# Side-chain replacements in a minibinder against the ATP synthase epsilon chain

The starting design is a 63-residue minibinder that meets its target, the ATP synthase epsilon chain, with a helix, three strands and their connecting loops.

Target sequence: MPAAHMTLKVLLPYKVFAEEHNVVRIVAMTHQGAFGILPNRLDCVASLSAGILVFETEGADEVYLAVDEGVLVKTGLDVRVSVRNAMSGMGLDELRAAVEDEYMQLNEQEEKLRSVLTKMESGFVQRLAAFKQGANFL

Starting design: MTKKELKIYMDELHDRGALALAKMIDFVPEEPITQIFYLSDELEVIVTITKEFYLVKVREKPN

Here is the predicted structure of the unmutated complex.
């Protein structure tokens, strides 16, 4: 098959923080929500808010980065993320664990939300299939 | 926990939910699509899919 894979460069003002090949999905946070791109989508530009950037490589686990505000530019299969600062997966693993531990100290509203997110992951594919038909479920 | 701290915490949970859901999107529509999914009496998910990108937002329903 054609290797329809993206190349991701995460750029700081003074260096390349990360360069990854064989990227199949990039998801980053914007003020409008989680912004995702795939190799076969058209070119785009997005303004990133401070938050988590996730990328997947073919045959490997997801990689999580913490990034400050910046810009994402996709030109063909080349994706450049220019941010003021970034932190590697080691620091993000600790942040992820700390956030999860804090959220596990939950009140009823948080437990309810977690239950909904779990159901959403399992049932969301069914709703997306209906999405291709232009139907609303609810 | 204060009301302000709870709100920040809930916003972060919604962002993590949006990230998890964004991993499930794998198609390109002929026309831009925006759809709202109602997950419960309290939560909605807004999904926008275009030929360039997709957006997923989890939020509490407005009162």
């Amino acid at each position: 098959m054609p290797a329809a894979h993206m190349t991701l460069k995460v750029l700081l003002p003074y260096k390349v923080f990360a360069e990854e090949h064989n990227v199949v999905r990039i998801v980053a946070m914007t003020h409008q929500g989680a912004f995702g791109i795939l190799p076969n989508r058209l070119d785009c530009v997005a303004s990133l808010s401070a938050g988590i950037l996730v990328f997947e490589t073919e045959g490997a686990d997801e990689v999580y980065l913490a990034v400050d505000e910046g810009v994402l530019v996709k030109t063909g299969l080349d994706v450049r993320v220019s941010v003021r600062n970034a932190m590697s997966g080691m620091g993000l693993d600790e942040l992820r664990a700390a956030v999860e531990d804090e959220y596990m100290q939950l009140n009823e509203q948080e437990e309810k939300l977690r239950s909904v997110l779990t159901k959403m992951e399992s049932g969301f594919v069914q709703r997306l299939a209906a999405f291709k038909q232009g139907a609303n479920f609810l | 926990m204060t009301k302000k701290e709870l709100k920040i915490y809930m916003d972060e949970l919604h962002d993590r939910g949006a990230l998890a859901l964004a991993k499930m999107i794998d198609f390109v529509p002929e026309e831009p699509i925006t759809q709202i999914f109602y997950l419960s009496d309290e939560l909605e998910v807004i999904v926008t899919i275009t030929k360039e990108f997709y957006l997923v937002k989890v939020r509490e329903k407005p009162n």

The binder's helix lies between the target's strands, around V27, M29 and I52, and its helical region, around E110 and L113. The binder's third strand pairs with the backbone of target A34 and G36, while its first two strands rest against target F124. All structures and changes in binding described here come from computation, not experiment.

## The strands and the helix end

The first mutant, I49W, is expected to hurt binding. Binder I49, on the second strand, only grazes target R41. With tryptophan the complex cannot be modelled reliably, so crowding by the large ring is a possible cause that no contact confirms.

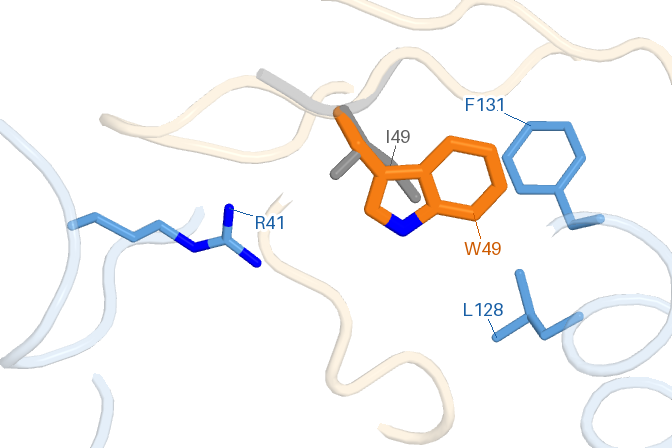
I49W laid onto the earlier pose, with the old side chain gray, the new one orange, and target R41, L128 and F131 blue. Each close-up shows one of several predicted models, with close polar atoms joined by dashes; the description keeps to bonds found in a majority of the models.

I25L is also expected to hurt. Binder I25, in the loop after the helix, forms a backbone hydrogen bond with target R25. The mutant has no dependable placement; since leucine matches isoleucine in size, side-chain branching may matter here.

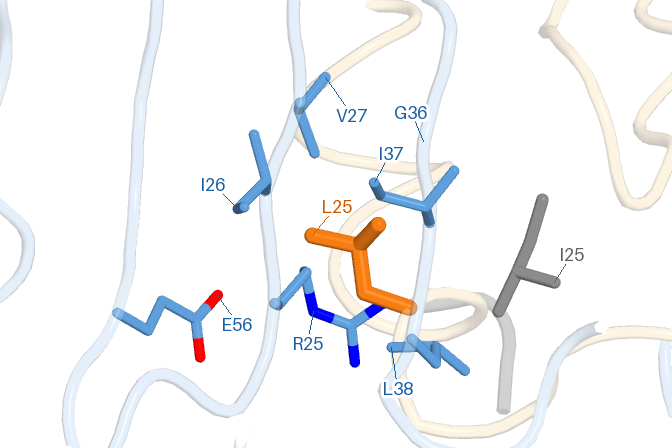
I25L laid onto the earlier pose, near target R25, V27 and L38.

For A20I, the expectation is that it hurts the starting design. Binder A20, on the helix, makes only marginal contact with target E121. The mutant's position on the target is uncertain, leaving no contacts to explain the loss.

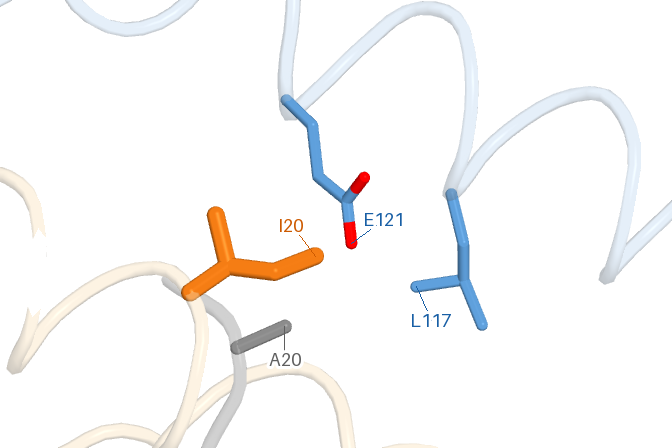
A20I laid onto the earlier pose, beside target L117 and E121.

F53H is predicted to hurt as well, so the starting design remains the best design so far. Binder F53, in a loop, lies against target F35, whereas the histidine mutant finds no convincing fit. A smaller, more polar ring may be a poorer partner for that phenylalanine.

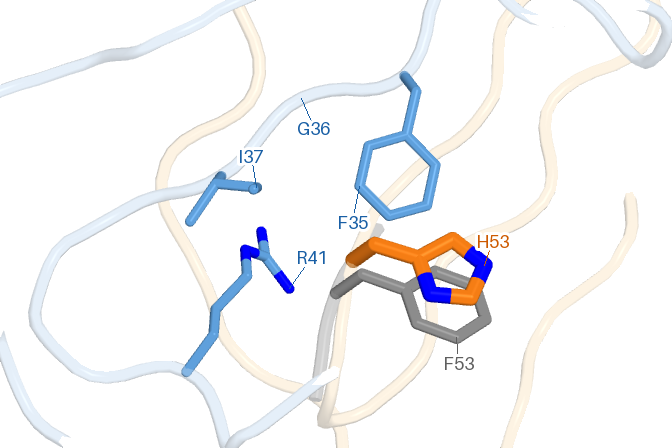
F53H with target F35, G36, I37 and R41.

## Along the binder's helix

D15L is expected to help and is carried forward. Binder D15 touches target M29, while leucine reaches V27, M29, I52 and V54 on the target's strands. This hydrophobic patch probably favors a nonpolar side chain over a carboxylate, which is costly to take out of water. The binder also shifts: its H14 moves from target L113 to M29, its A22 settles against target R25, and its Y54 loses a hydrogen bond to that arginine.

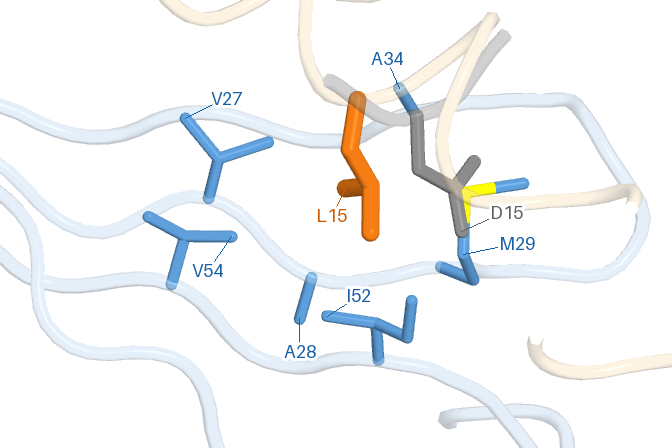
D15L, with the old binder laid onto the new pose, among target V27, M29, I52 and V54.

M24Q, made on the D15L design, leaves predicted binding about the same and is not kept. Methionine contacts target V125, and glutamine contacts target E121 instead, a turn away along the helix. The exchange appears roughly even.

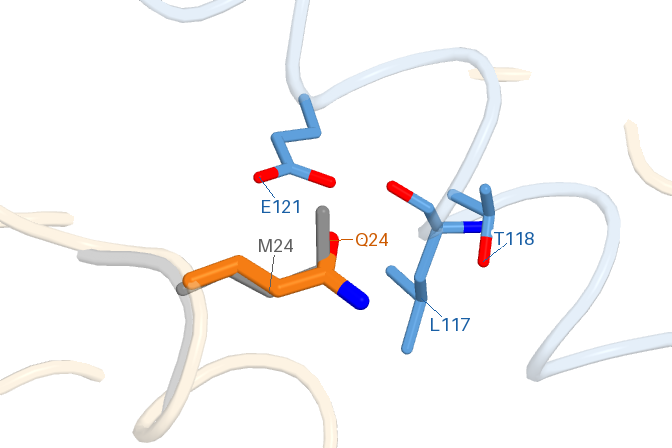
M24Q, with the old binder laid onto the new pose, near target L117, T118 and E121.

A22G is expected to help greatly, making D15L + A22G the best design so far. Alanine rests against target R25, whereas glycine forms a backbone hydrogen bond with it. Removing the methyl group plausibly lets the arginine approach the main chain, outweighing glycine's usual cost in a helix. Elsewhere, binder H14 gains contact with target G33, and binder L39 parts from target M120.

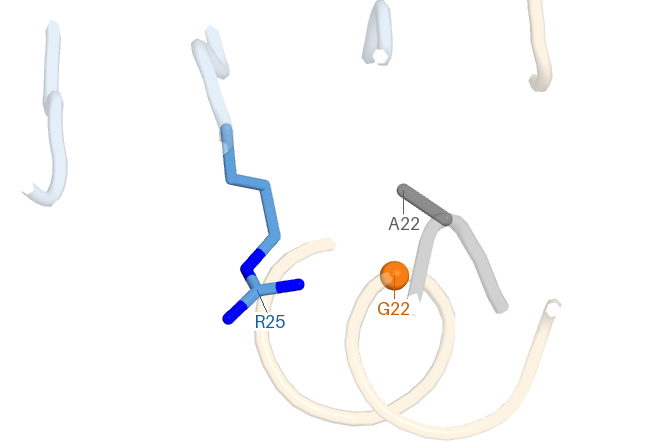
A22G beside target R25.

Y9N is expected to make little difference and is set aside. Tyrosine lies against target E110 and L113, while asparagine only brushes Q109 and L113. Binder R16 also ceases to sit near the like charge of target R96, which may offset the lost packing.

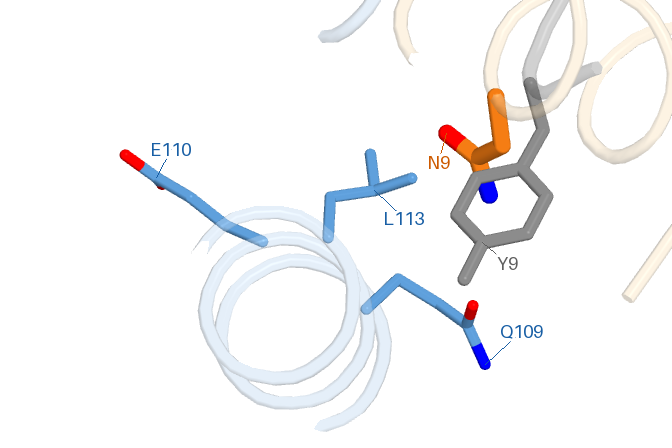
Y9N with target Q109, E110 and L113.

L15P is predicted neither to help nor to hurt, and leucine stays. In this background both residues contact target M29 and I52, suggesting that nonpolar cover matters more than exact shape, although proline tends to disturb helices. Among other adjustments, binder L13 gains contact with target E110, and binder K23 loses its salt bridge to target E62.

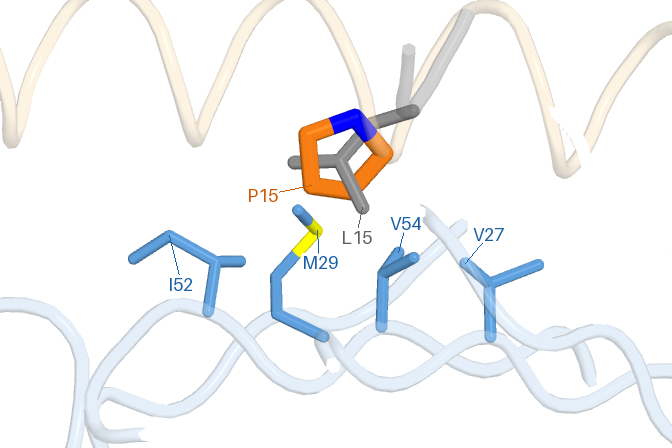
L15P among target V27, M29, I52 and V54.

With R16L, no clear change in binding is expected, so arginine is retained. Binder R16 sits close to the positive charge of target R96, and leucine instead leans on target E110. Removing a possible repulsion might seem useful, but the contacts do not show why it brings no gain.

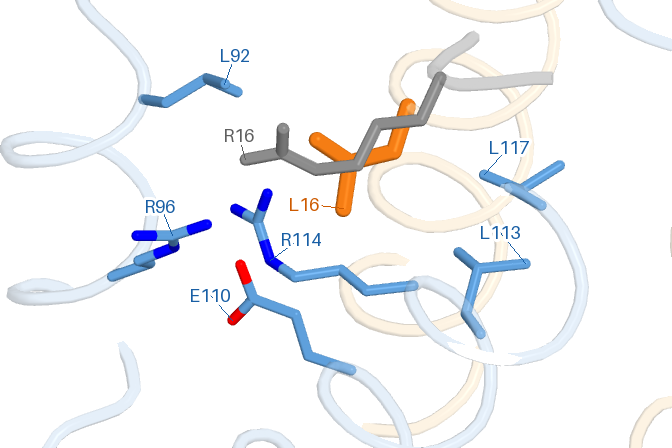
R16L near target R96, E110, L113 and R114.

## The strand pairing and nearby loops

Y54T is expected to hurt. Both residues maintain the backbone pairing with target G36, but tyrosine also covers target G36 and L38. Threonine gives up that packing and hydrogen bonds to target R41. The binder shifts, gaining backbone hydrogen bonds from its T50 and F53 to target R41, while its L55 leaves target F35. The added polar contacts apparently do not repay the lost packing.

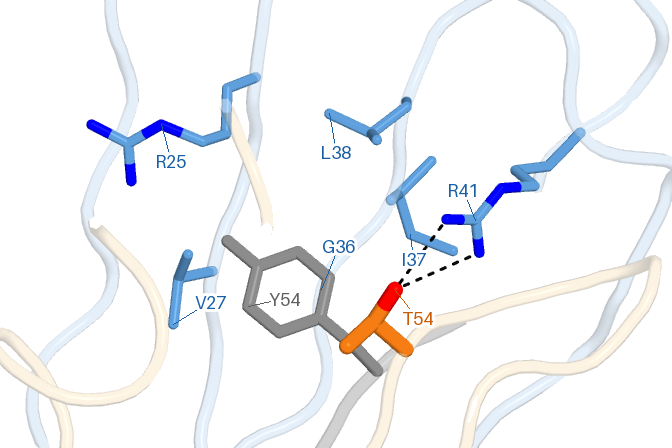
Y54T with target R25, G36, L38 and R41.

The prediction for I33M is essentially neutral, and it is not adopted. Binder I33, on the first strand, scarcely reaches target F131, and methionine holds no consistent target contact. There seems to be little to lose here in this pose.

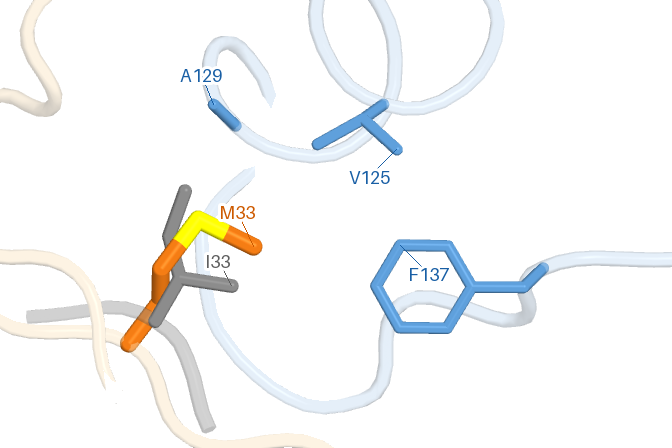
I33M, with the old binder laid onto the new pose, near target V125, A129 and F137.

V28R is expected to hurt binding. Valine, in a binder loop, rests on target R41. Arginine keeps that contact and adds a hydrogen bond to the backbone of target N40, while binder T50 gains a backbone hydrogen bond to target R41. Placing a flexible, positive side chain beside another arginine may cost more than these bonds return.

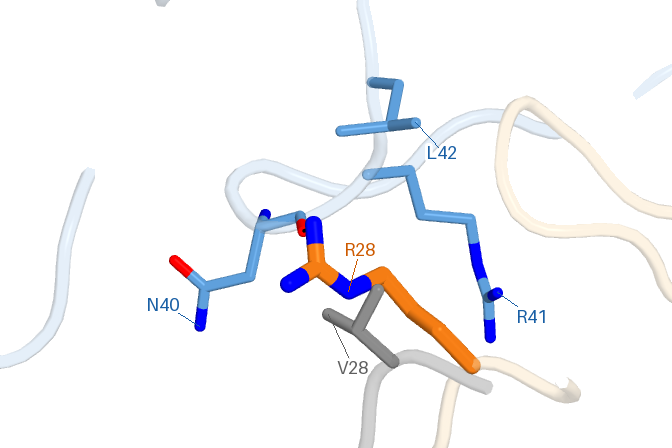
V28R beside target N40, R41 and L42.

K51E has little predicted effect and is left out. Lysine and glutamate both touch target L42 and pair with its backbone, although the mutant loses the contact between binder F27 and target F131. The position probably tolerates charge reversal because its hydrogen bond uses the main chain.

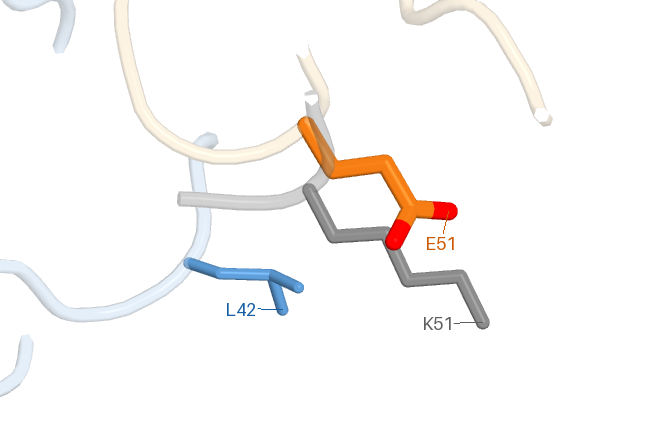
K51E beside target L42.

## Facing the target's helical region

E5F is expected to leave binding much as it is, and glutamate stays. Binder E5 lies near the like charge of target E102, whereas phenylalanine meets target Y103. The aromatic contact looks reasonable, but this end of the binder's helix may contribute little.

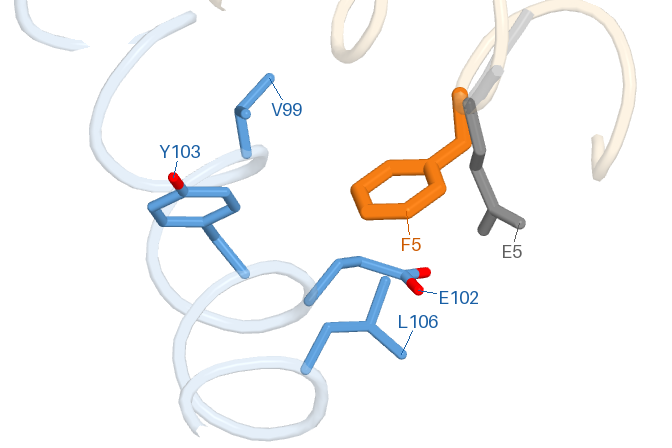
E5F with target V99, E102, Y103 and L106.

A20I, now made on D15L + A22G, is expected to help and joins the best design so far. Alanine has no lasting target contact here, while isoleucine reaches target R114 and L117, probably fitting against the leucine and the nonpolar stem of the arginine. The same replacement is predicted to hurt the starting design. The shift that accompanies D15L may make room for it, but no mutant separates that influence from that of A22G.

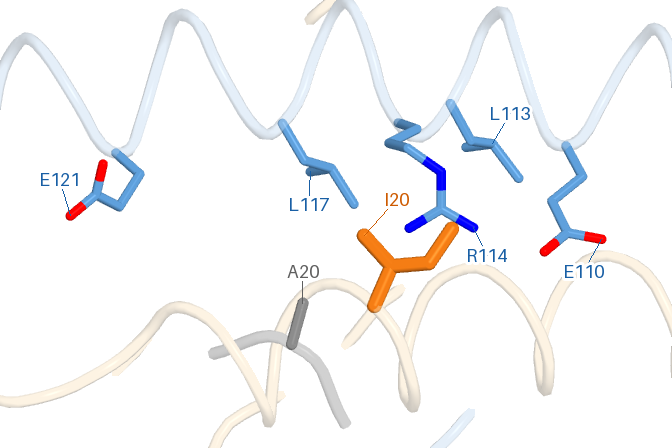
A20I among target E110, L113, R114, L117 and E121.

V45A brings no appreciable change in expected binding and is not kept. Valine, on the binder's second strand, contacts target L113, while alanine only skims target M120. Among several changes elsewhere, binder F37 loses target M120 and binder Q35 gains a hydrogen bond to target R127, so losses and gains may cancel.

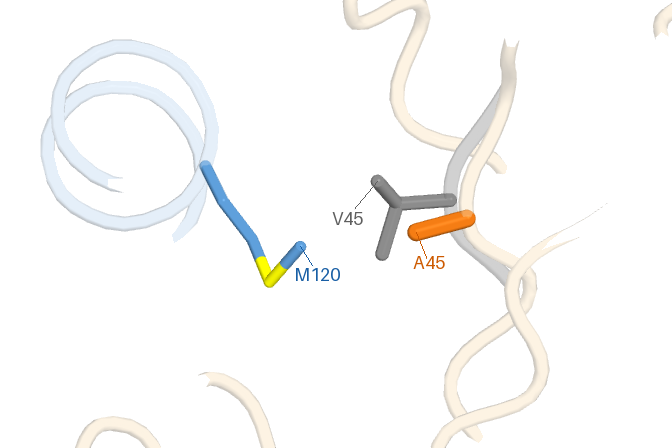
V45A, with the old binder laid onto the new pose, near target M120.

## The interface as a whole

The best design overall is D15L + A20I + A22G, which is predicted to bind far better than the start and has a confidently modelled interface.

Final design: MTKKELKIYMDELHLRGALILGKMIDFVPEEPITQIFYLSDELEVIVTITKEFYLVKVREKPN

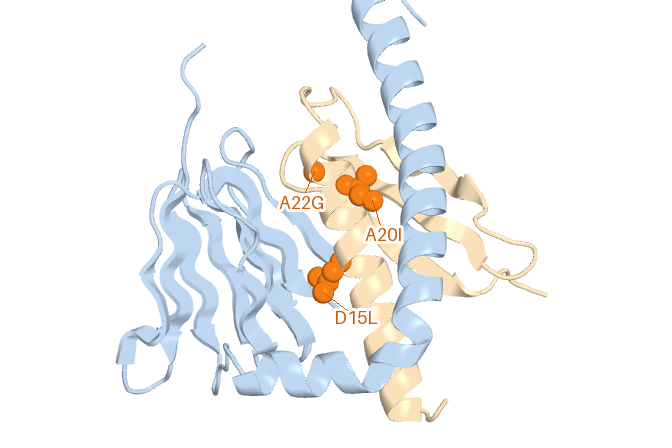
The whole final complex, with the target pale blue, the binder pale orange and the replacements D15L + A20I + A22G as orange spheres.

The predictions favor a binder helix that fits both the target's strands and its helical region. Binder position 15 suits a nonpolar residue against target M29 and I52, with leucine and proline faring alike. Position 22 favors glycine, whose backbone bonds to target R25. With L15 and G22 in place, position 20 benefits from isoleucine against target R114 and L117.

Around the strand pairing, the predictions favor keeping binder F53 and Y54 as aromatic partners for target F35 and L38, and binder V28 rather than arginine beside target R41. They disfavor leucine at binder position 25 and tryptophan at 49, although these, like F53H, are assessed only in the starting design. The replacements tried at binder positions 5, 9, 16, 24, 33, 45 and 51 matter little. Overall, the modelled interface favors fitted nonpolar packing and an accessible backbone, and disfavors extra hydrogen bonds that come with lost packing or a neighboring like charge.